The target was an HTH cro/C1-type domain-containing protein from Actinomycetes, or possibly one domain of it. Its binding site combined helical surfaces with loops, and offered aromatic rings, small hydroxyl side chains and several arginines.

Target sequence: MPRRERPLDPGDSDLLRFATDLRRLREKAGGPSYRAMATRAHYSAASLSEAAGGRRLPTRSLTLAYVRVCGGNLAEWEQRWRRLVSGACPVRRPCC

The starting design was a 79-residue minibinder: SKERTIDRRLNGISPLVFELLEEGKITEKQFDSLMKINTAHILEFEKLVDDGELEKYADEMFKKIDEVEALVKEVVASN

Folding the sequences together gives this model.
């Protein structure tokens, strides 16, 4: 019996937004099932579903496969993915 | 689990083949052939999981994965 969704950490909100936008992209593509996507994406339906699940950042290749099948902008999504990978790394970053 | 391992290995072949095409190490025809094979294995894996039969056929799935990985290497070497 869920009373509320768990509060999101700041990093979690970026990941959830990424996942939400993947789901929206799929909706704009006509809402294909993950099984229908699997043949063209070359990933299992489970992997594609997990990519948009918001619990883990999907790999670059899985992200781009999902986006490609849904007709999204590959360069834009790769750049978004790279920003999330960089933001998820806690190691001090040099300026530049 | 064998399910998690097979899933990971099958889905790991796909990005490898995409990368090989991007790097020009295989042709588009070779890419299509390799991906057709691996995607068929992915769909077979999903059916086995849905039917509750994966454990029974796990060794066969591992053999198919080994064979696709070997085929990828052979195709690269032929160029």
């Amino acid at each position: 019996m869920p009373r509320r969704e768990r509060p999101l950490d700041p990093g979690d909100s970026d990941l959830l937004r990424f996942a939400t936008d993947l789901r929206r992209l799929r909706e704009k593509a006509g809402g294909p099932s993950y099984r229908a996507m699997a043949t063209r994406a070359h990933y299992s339906a489970a992997s594609l579903s997990e990519a948009a699940g918001g619990r883990r950042l999907p790999t670059r290749s899985l992200t781009l496969a999902y986006v490609r099948v849904c007709g999204g902008n590959l360069a834009e999504w790769e750049q978004r993915w790279r920003r999330l990978v960089s933001g998820a790394c806690p190691v001090r970053r040099p300026c530049c | 689990s064998k399910e998690r391992t097979i899933d990971r290995r099958l889905n790991g072949i796909s990005p490898l083949v995409f990368e090989l095409l991007e790097e020009g190490k295989i042709t588009e025809k070779q890419f299509d052939s390799l991906m057709k094979i691996n995607t068929a294995h992915i769909l077979e894996f999903e059916k086995l999981v849905d039917d509750g039969e994966l454990e029974k056929y796990a060794d066969e799935m591992f053999k198919k994965i080994d064979e696709v990985e070997a085929l990828v290497k052979e195709v690269v070497a032929s160029n």

The binder's first two helices flanked the target loop H42–Y43–S44. Binder D7, N11, S14, P15 and F18 approached from helix 1, and M35, T39, I42, E46 and D50 from helix 2. All structures were models, and computation alone decided whether a change strengthened, weakened or maintained binding. Each mutant carried replacements in the binder and was compared with the parent, the best design up to that point.

## Mutant 1: positions 7 and 42

D7→L + I42→L was predicted to bind more weakly. In the parent, binder D7 hydrogen-bonded to target S44, while binder I42 lay against target Y43 and S44. Leucine could not supply that hydrogen bond and branched differently from isoleucine. The mutant could not be placed reliably, and neither replacement could be blamed individually.

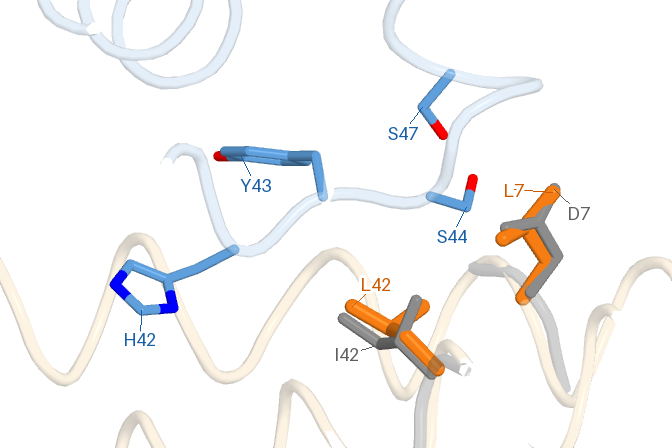
D7→L + I42→L overlaid on the parent's pose, with old side chains gray, new ones orange and target H42, Y43, S44 and S47 blue. These views use one predicted model apiece and draw its polar contacts as dashes; the description keeps to bonds found in a majority of the models.

## Mutant 2: position 5

T5→I left predicted affinity about the same. Neither threonine nor isoleucine at this helix 1 position made a lasting contact with the target, so the added hydrophobic surface apparently had nothing to meet. The parent was kept.

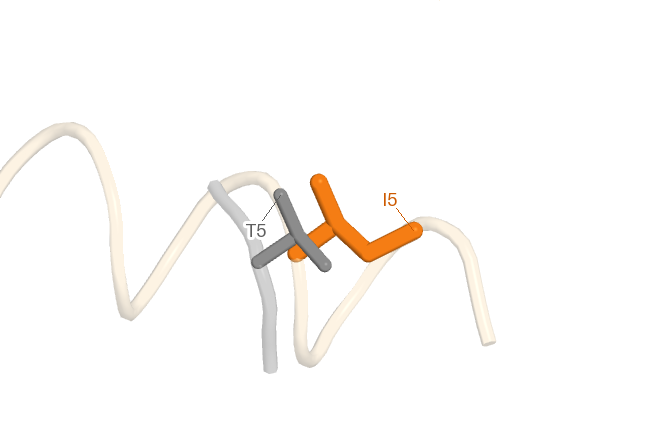
T5→I, with no target residue near enough to draw.

## Mutant 3: positions 11 and 46

The calculation disfavored N11→D + E46→F, and no dependable binding arrangement emerged. Binder N11 had rested on target Y43 and hydrogen-bonded to S47 and to both the backbone and side chain of S44. Binder E46 had touched target S44 and hydrogen-bonded to the A45 backbone. Aspartate lacked asparagine's donor group and phenylalanine lacked polar side-chain atoms, so either could have disrupted these bonds.

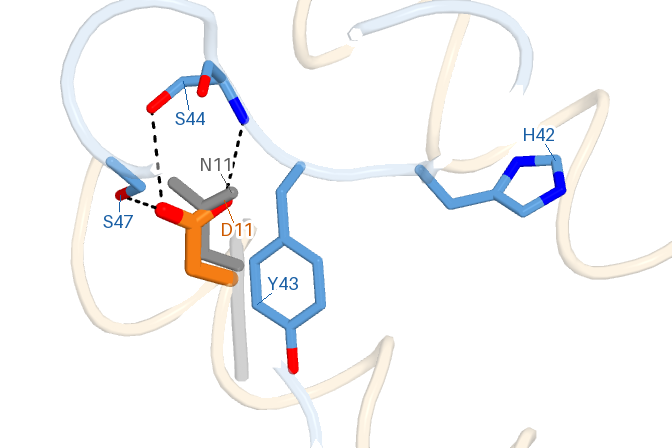
N11→D beside target H42, Y43, S44 and S47.

## Mutant 4: position 39

T39→S was predicted to impair binding. Binder T39, on helix 2, had packed against the target's own T39 and hydrogen-bonded to target H42. Serine retained a hydroxyl, yet the model could not settle on a complex. Threonine's methyl group may have provided packing or held the hydroxyl in position.

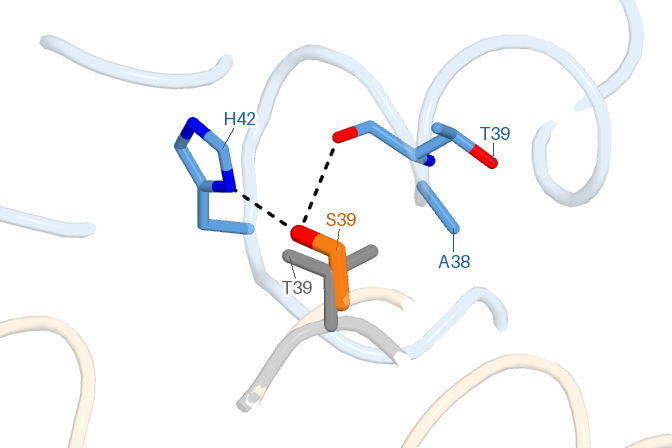
T39→S near target A38, T39 and H42.

## Mutant 5: positions 11 and 46

With N11→L + E46→V, predicted affinity decreased and the binder's placement became uncertain. Both new side chains were hydrocarbons, unable to reproduce the parent's hydrogen bonds to target S44, A45 and S47. Leaving those polar groups without partners was a plausible cost, though the replacements were not separated.

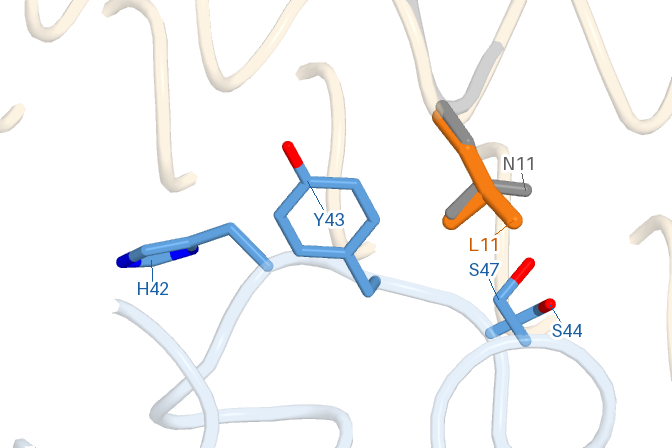
N11→L superimposed on the parent's pose, beside target H42, Y43, S44 and S47.

## Mutant 6: position 11

N11→K was less likely to bind, by the model, and yielded no trustworthy pose. This single replacement showed that binder position 11 was sensitive on its own. Lysine could donate hydrogen bonds, but its long, charged side chain probably could not match the compact amide's fit against target S44 and S47.

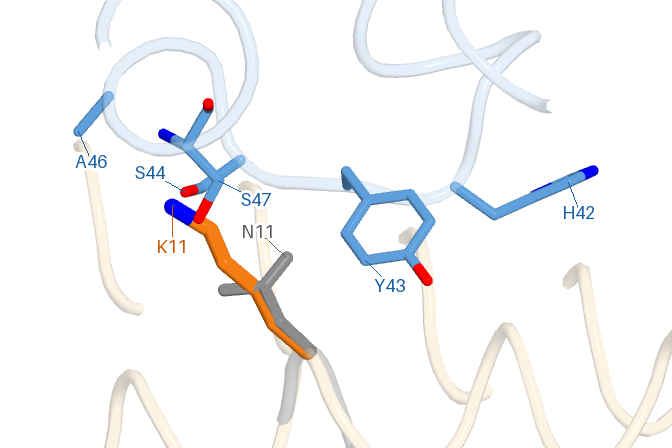
N11→K laid onto the parent's pose, near target H42, Y43, S44, A46 and S47.

## Mutant 7: positions 11 and 35

Weaker binding was predicted for N11→E + M35→I, with no well-defined complex. Glutamate was longer than asparagine and could not act as a donor toward the target's S44 region. Isoleucine reshaped the helix 2 side chain that had leaned on target H42. The earlier loss with lysine cast suspicion on position 11, without isolating it here.

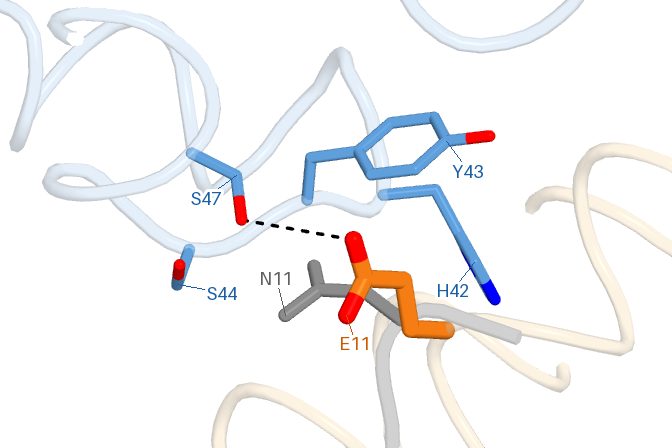
N11→E among target H42, Y43, S44 and S47.

## Mutant 8: position 7

D7→T made little difference to predicted binding, and the parent stayed. The hydrogen bond from binder D7 to target S44 disappeared, and threonine formed no regular contact in its place. That bond therefore seemed dispensable, which suggested that its loss alone did not explain mutant 1.

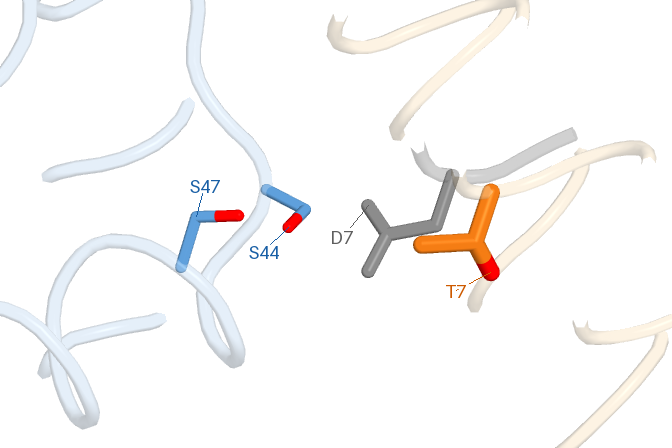
D7→T near target S44 and S47.

## Mutant 9: position 35

M35→T was disfavored by the calculation, which could no longer position the binder with confidence. Binder M35 had covered part of the target's H42 ring. Threonine, shorter and more polar, presumably offered that ring too little hydrophobic surface.

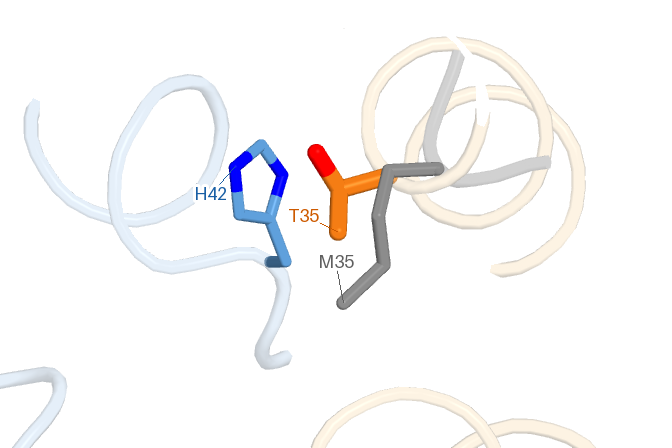
M35→T next to target H42.

## Mutant 10: position 37

I37→K was predicted to improve binding and became the new parent. Neither residue at this helix 2 position touched the target consistently, so the contacts did not explain the gain. Lysine generally suits a solvent-facing helix surface better than isoleucine, but such an indirect effect remained conjecture.

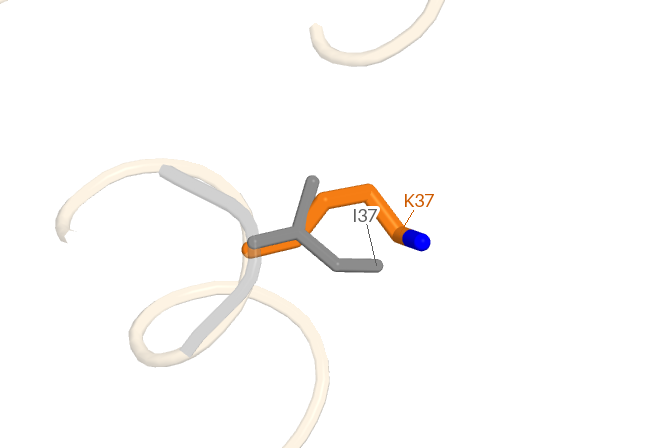
I37→K, with no target residue within drawing range.

## Mutant 11: positions 35 and 46

For M35→I + E46→Q, predicted affinity increased greatly, and both replacements were carried forward. The contact partners did not change. Binder I35 met target H42 as methionine had, and binder Q46, like glutamate, lay against target R35 and S44 and hydrogen-bonded to the A45 backbone.

A more rigid hydrophobic side chain at 35 or a neutral amide at 46 might have fitted better, but neither could take the credit alone. Isoleucine's presence here further implicated N11→E in mutant 7.

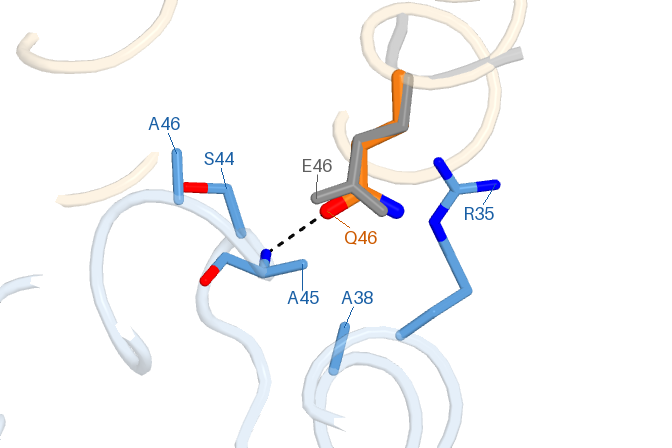
E46→Q with target R35, A38, S44, A45 and A46.

## Mutant 12: position 35

I35→T was predicted to bind far more weakly. Threonine still reached target H42, but elsewhere binder Q46 lost its packing against target S44. Since isoleucine and threonine share a branched shape, this result and mutant 9 pointed to a need for hydrophobic bulk, perhaps to keep helix 2 seated.

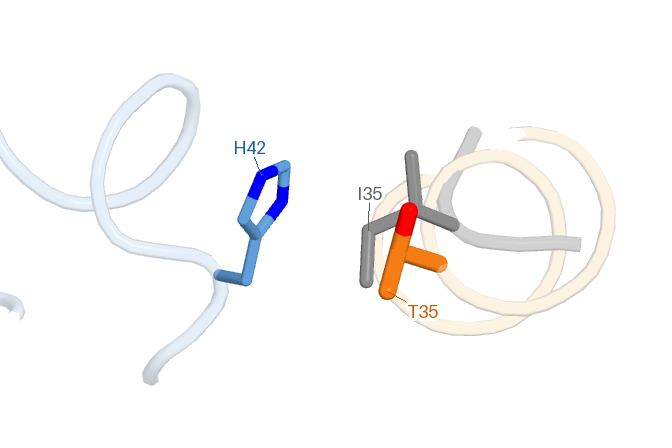
I35→T beside target H42.

## Mutant 13: positions 11 and 35

The calculation strongly disfavored N11→Y + I35→Y and found no convincing pose. Large rings replaced the small amide bonded to target S44 and S47 and the aliphatic group against target H42. Crowding was plausible at either place, but their contributions could not be distinguished.

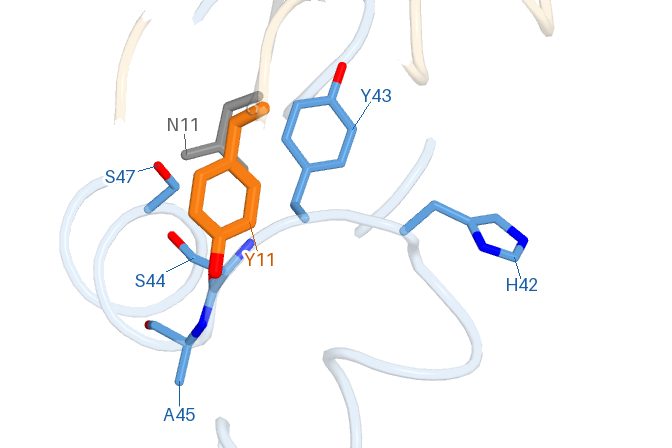
N11→Y overlaid on the parent's pose, with target H42, Y43, S44, A45 and S47.

## Mutant 14: position 39

T39→H sharply decreased predicted affinity, leaving the complex unresolved. Histidine could form hydrogen bonds, but its ring was probably too large for the space that threonine had occupied against target T39 and H42. With smaller serine also disfavored, this binder position seemed to require a close match in shape.

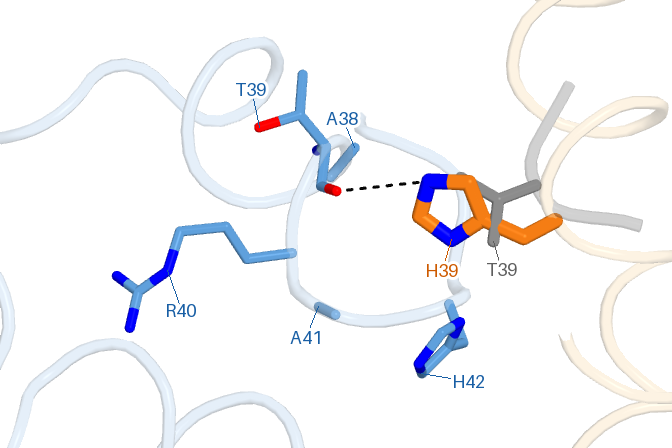
T39→H near target A38, T39, R40, A41 and H42.

## Mutant 15: position 11

By the model, N11→H was much less likely to bind, and its orientation on the target was unclear. Histidine offered both a donor and an acceptor, as asparagine did, but within a bulkier ring. The hydrogen bonds to target S44 and S47 apparently depended on geometry as well as polarity.

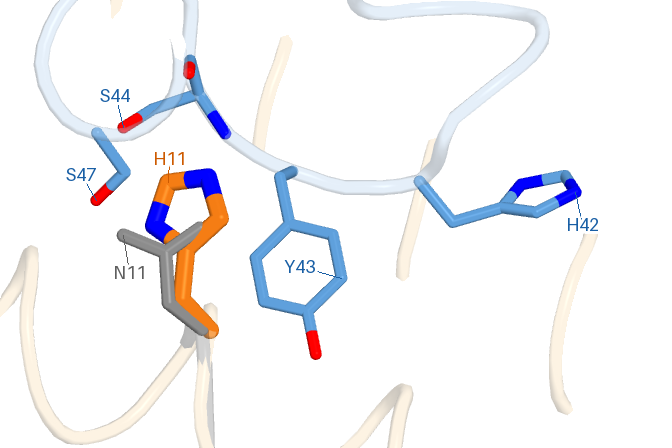
N11→H superimposed on the parent's pose, beside target H42, Y43, S44 and S47.

## Mutant 16: position 15

P15→D was predicted to bind much more tightly and became the parent. Proline, in helix 1, had only rested against target Y43. Aspartate packed against both Y43 and T59 of the target and hydrogen-bonded to them. Binder N11 gained packing with target S47, and binder F18 with target Y43 and S61, while binder S14 stopped packing against target H42.

The carboxylate suited these hydroxyl-bearing neighbors, a likely source of the gain. Removing proline may also have let the helix settle more closely.

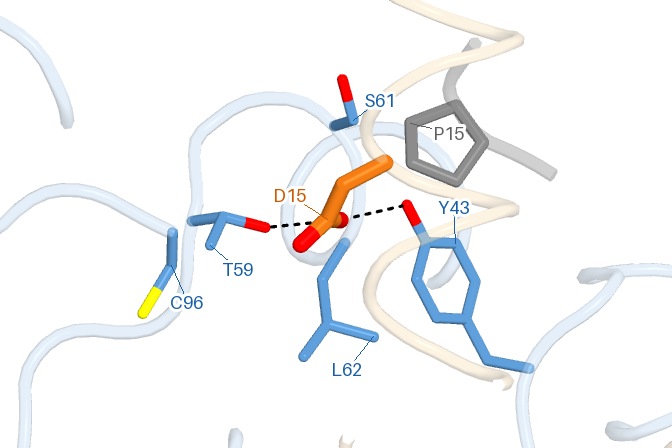
P15→D with target Y43, T59, S61, L62 and C96.

## Mutant 17: position 22

Predicted binding was essentially unchanged by E22→L, which was not retained. In the parent, binder E22 on helix 1 lay along target R60 and formed a salt bridge with it. Leucine kept only the packing, suggesting that the charge pair added little or that hydrophobic contact compensated.

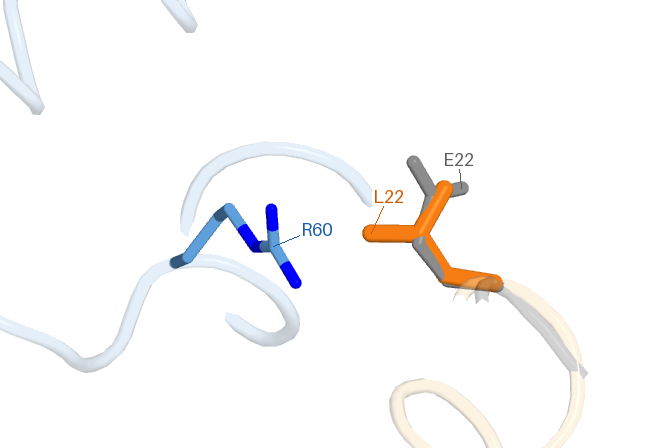
E22→L beside target R60.

## Mutant 18: position 50

D50→S was neither favored nor disfavored by the calculation, so the parent remained. Binder D50, on helix 2, had formed a salt bridge with target R35. Serine only grazed that arginine, and binder Q46 also lost its packing against it. This edge of the interface appeared to contribute little.

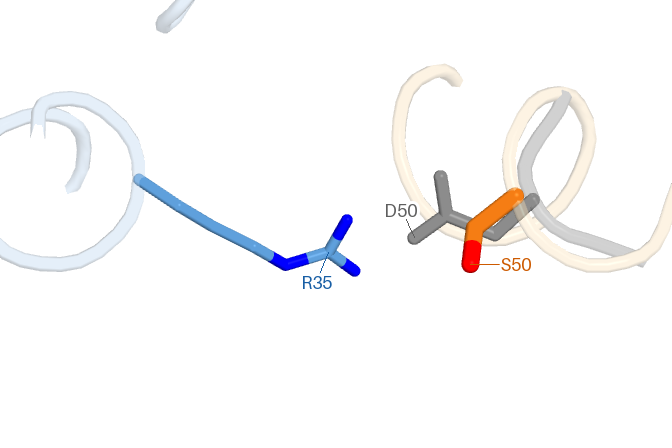
D50→S near target R35.

## Mutant 19: position 50

D50→K was predicted to bind about as well as the parent and was not adopted. The salt bridge gave way to a positive charge near target R35, and binder Q46 again lost its packing there. Tolerance of charge reversal suggested that these flexible side chains could turn toward solvent.

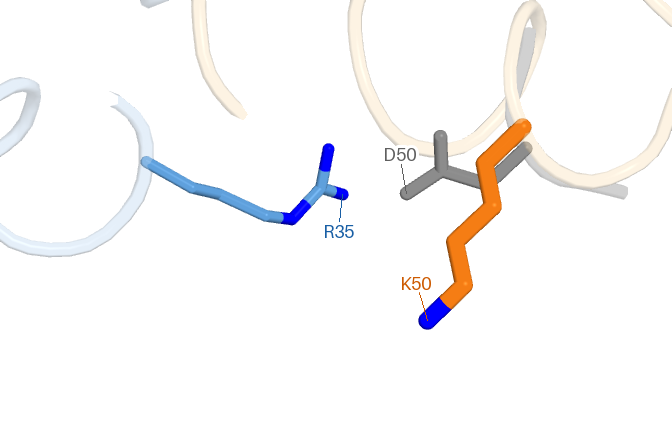
D50→K near target R35.

## The resulting design

The best design overall was mutant 16, carrying P15→D + M35→I + I37→K + E46→Q. It was predicted to bind far more tightly than the starting design, with a confidently modelled interface.

Final sequence: SKERTIDRRLNGISDLVFELLEEGKITEKQFDSLIKKNTAHILEFQKLVDDGELEKYADEMFKKIDEVEALVKEVVASN

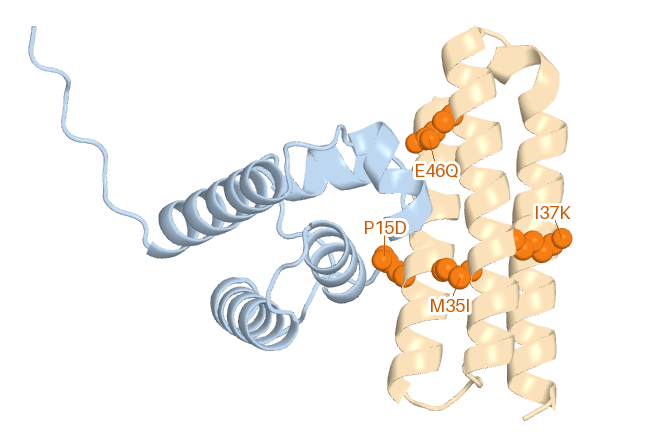
The whole final complex, with the target pale blue, the binder pale orange and side chains that differed from the start as orange spheres.

## What the target wanted

The predictions favored a close fit around the target's H42–Y43–S44 loop. On binder helix 1, this meant asparagine at 11 to hydrogen-bond with target S44, and aspartate at 15 to engage target Y43 and T59. On helix 2, it meant an aliphatic side chain at 35 against target H42, and threonine at 39 against target T39 and H42. Isoleucine at 35 and glutamine at 46, which bonded to the target's A45 backbone, were favored as a pair. Binder S14, F18 and I42 also contacted the loop but were never varied alone. Lysine at 37 was favored without an evident interface role.

The calculations argued against replacing binder N11, placing threonine at 35, or substituting serine or histidine at 39. Large rings at 35 and hydrophobic residues at 46 were suspect, though tested only alongside changes at 11. Binder positions 5, 7, 22 and 50 tolerated the single replacements tried, so predicted binding seemed to depend more on packing and hydrogen bonds around the loop than on the tested salt bridges to target R35 and R60.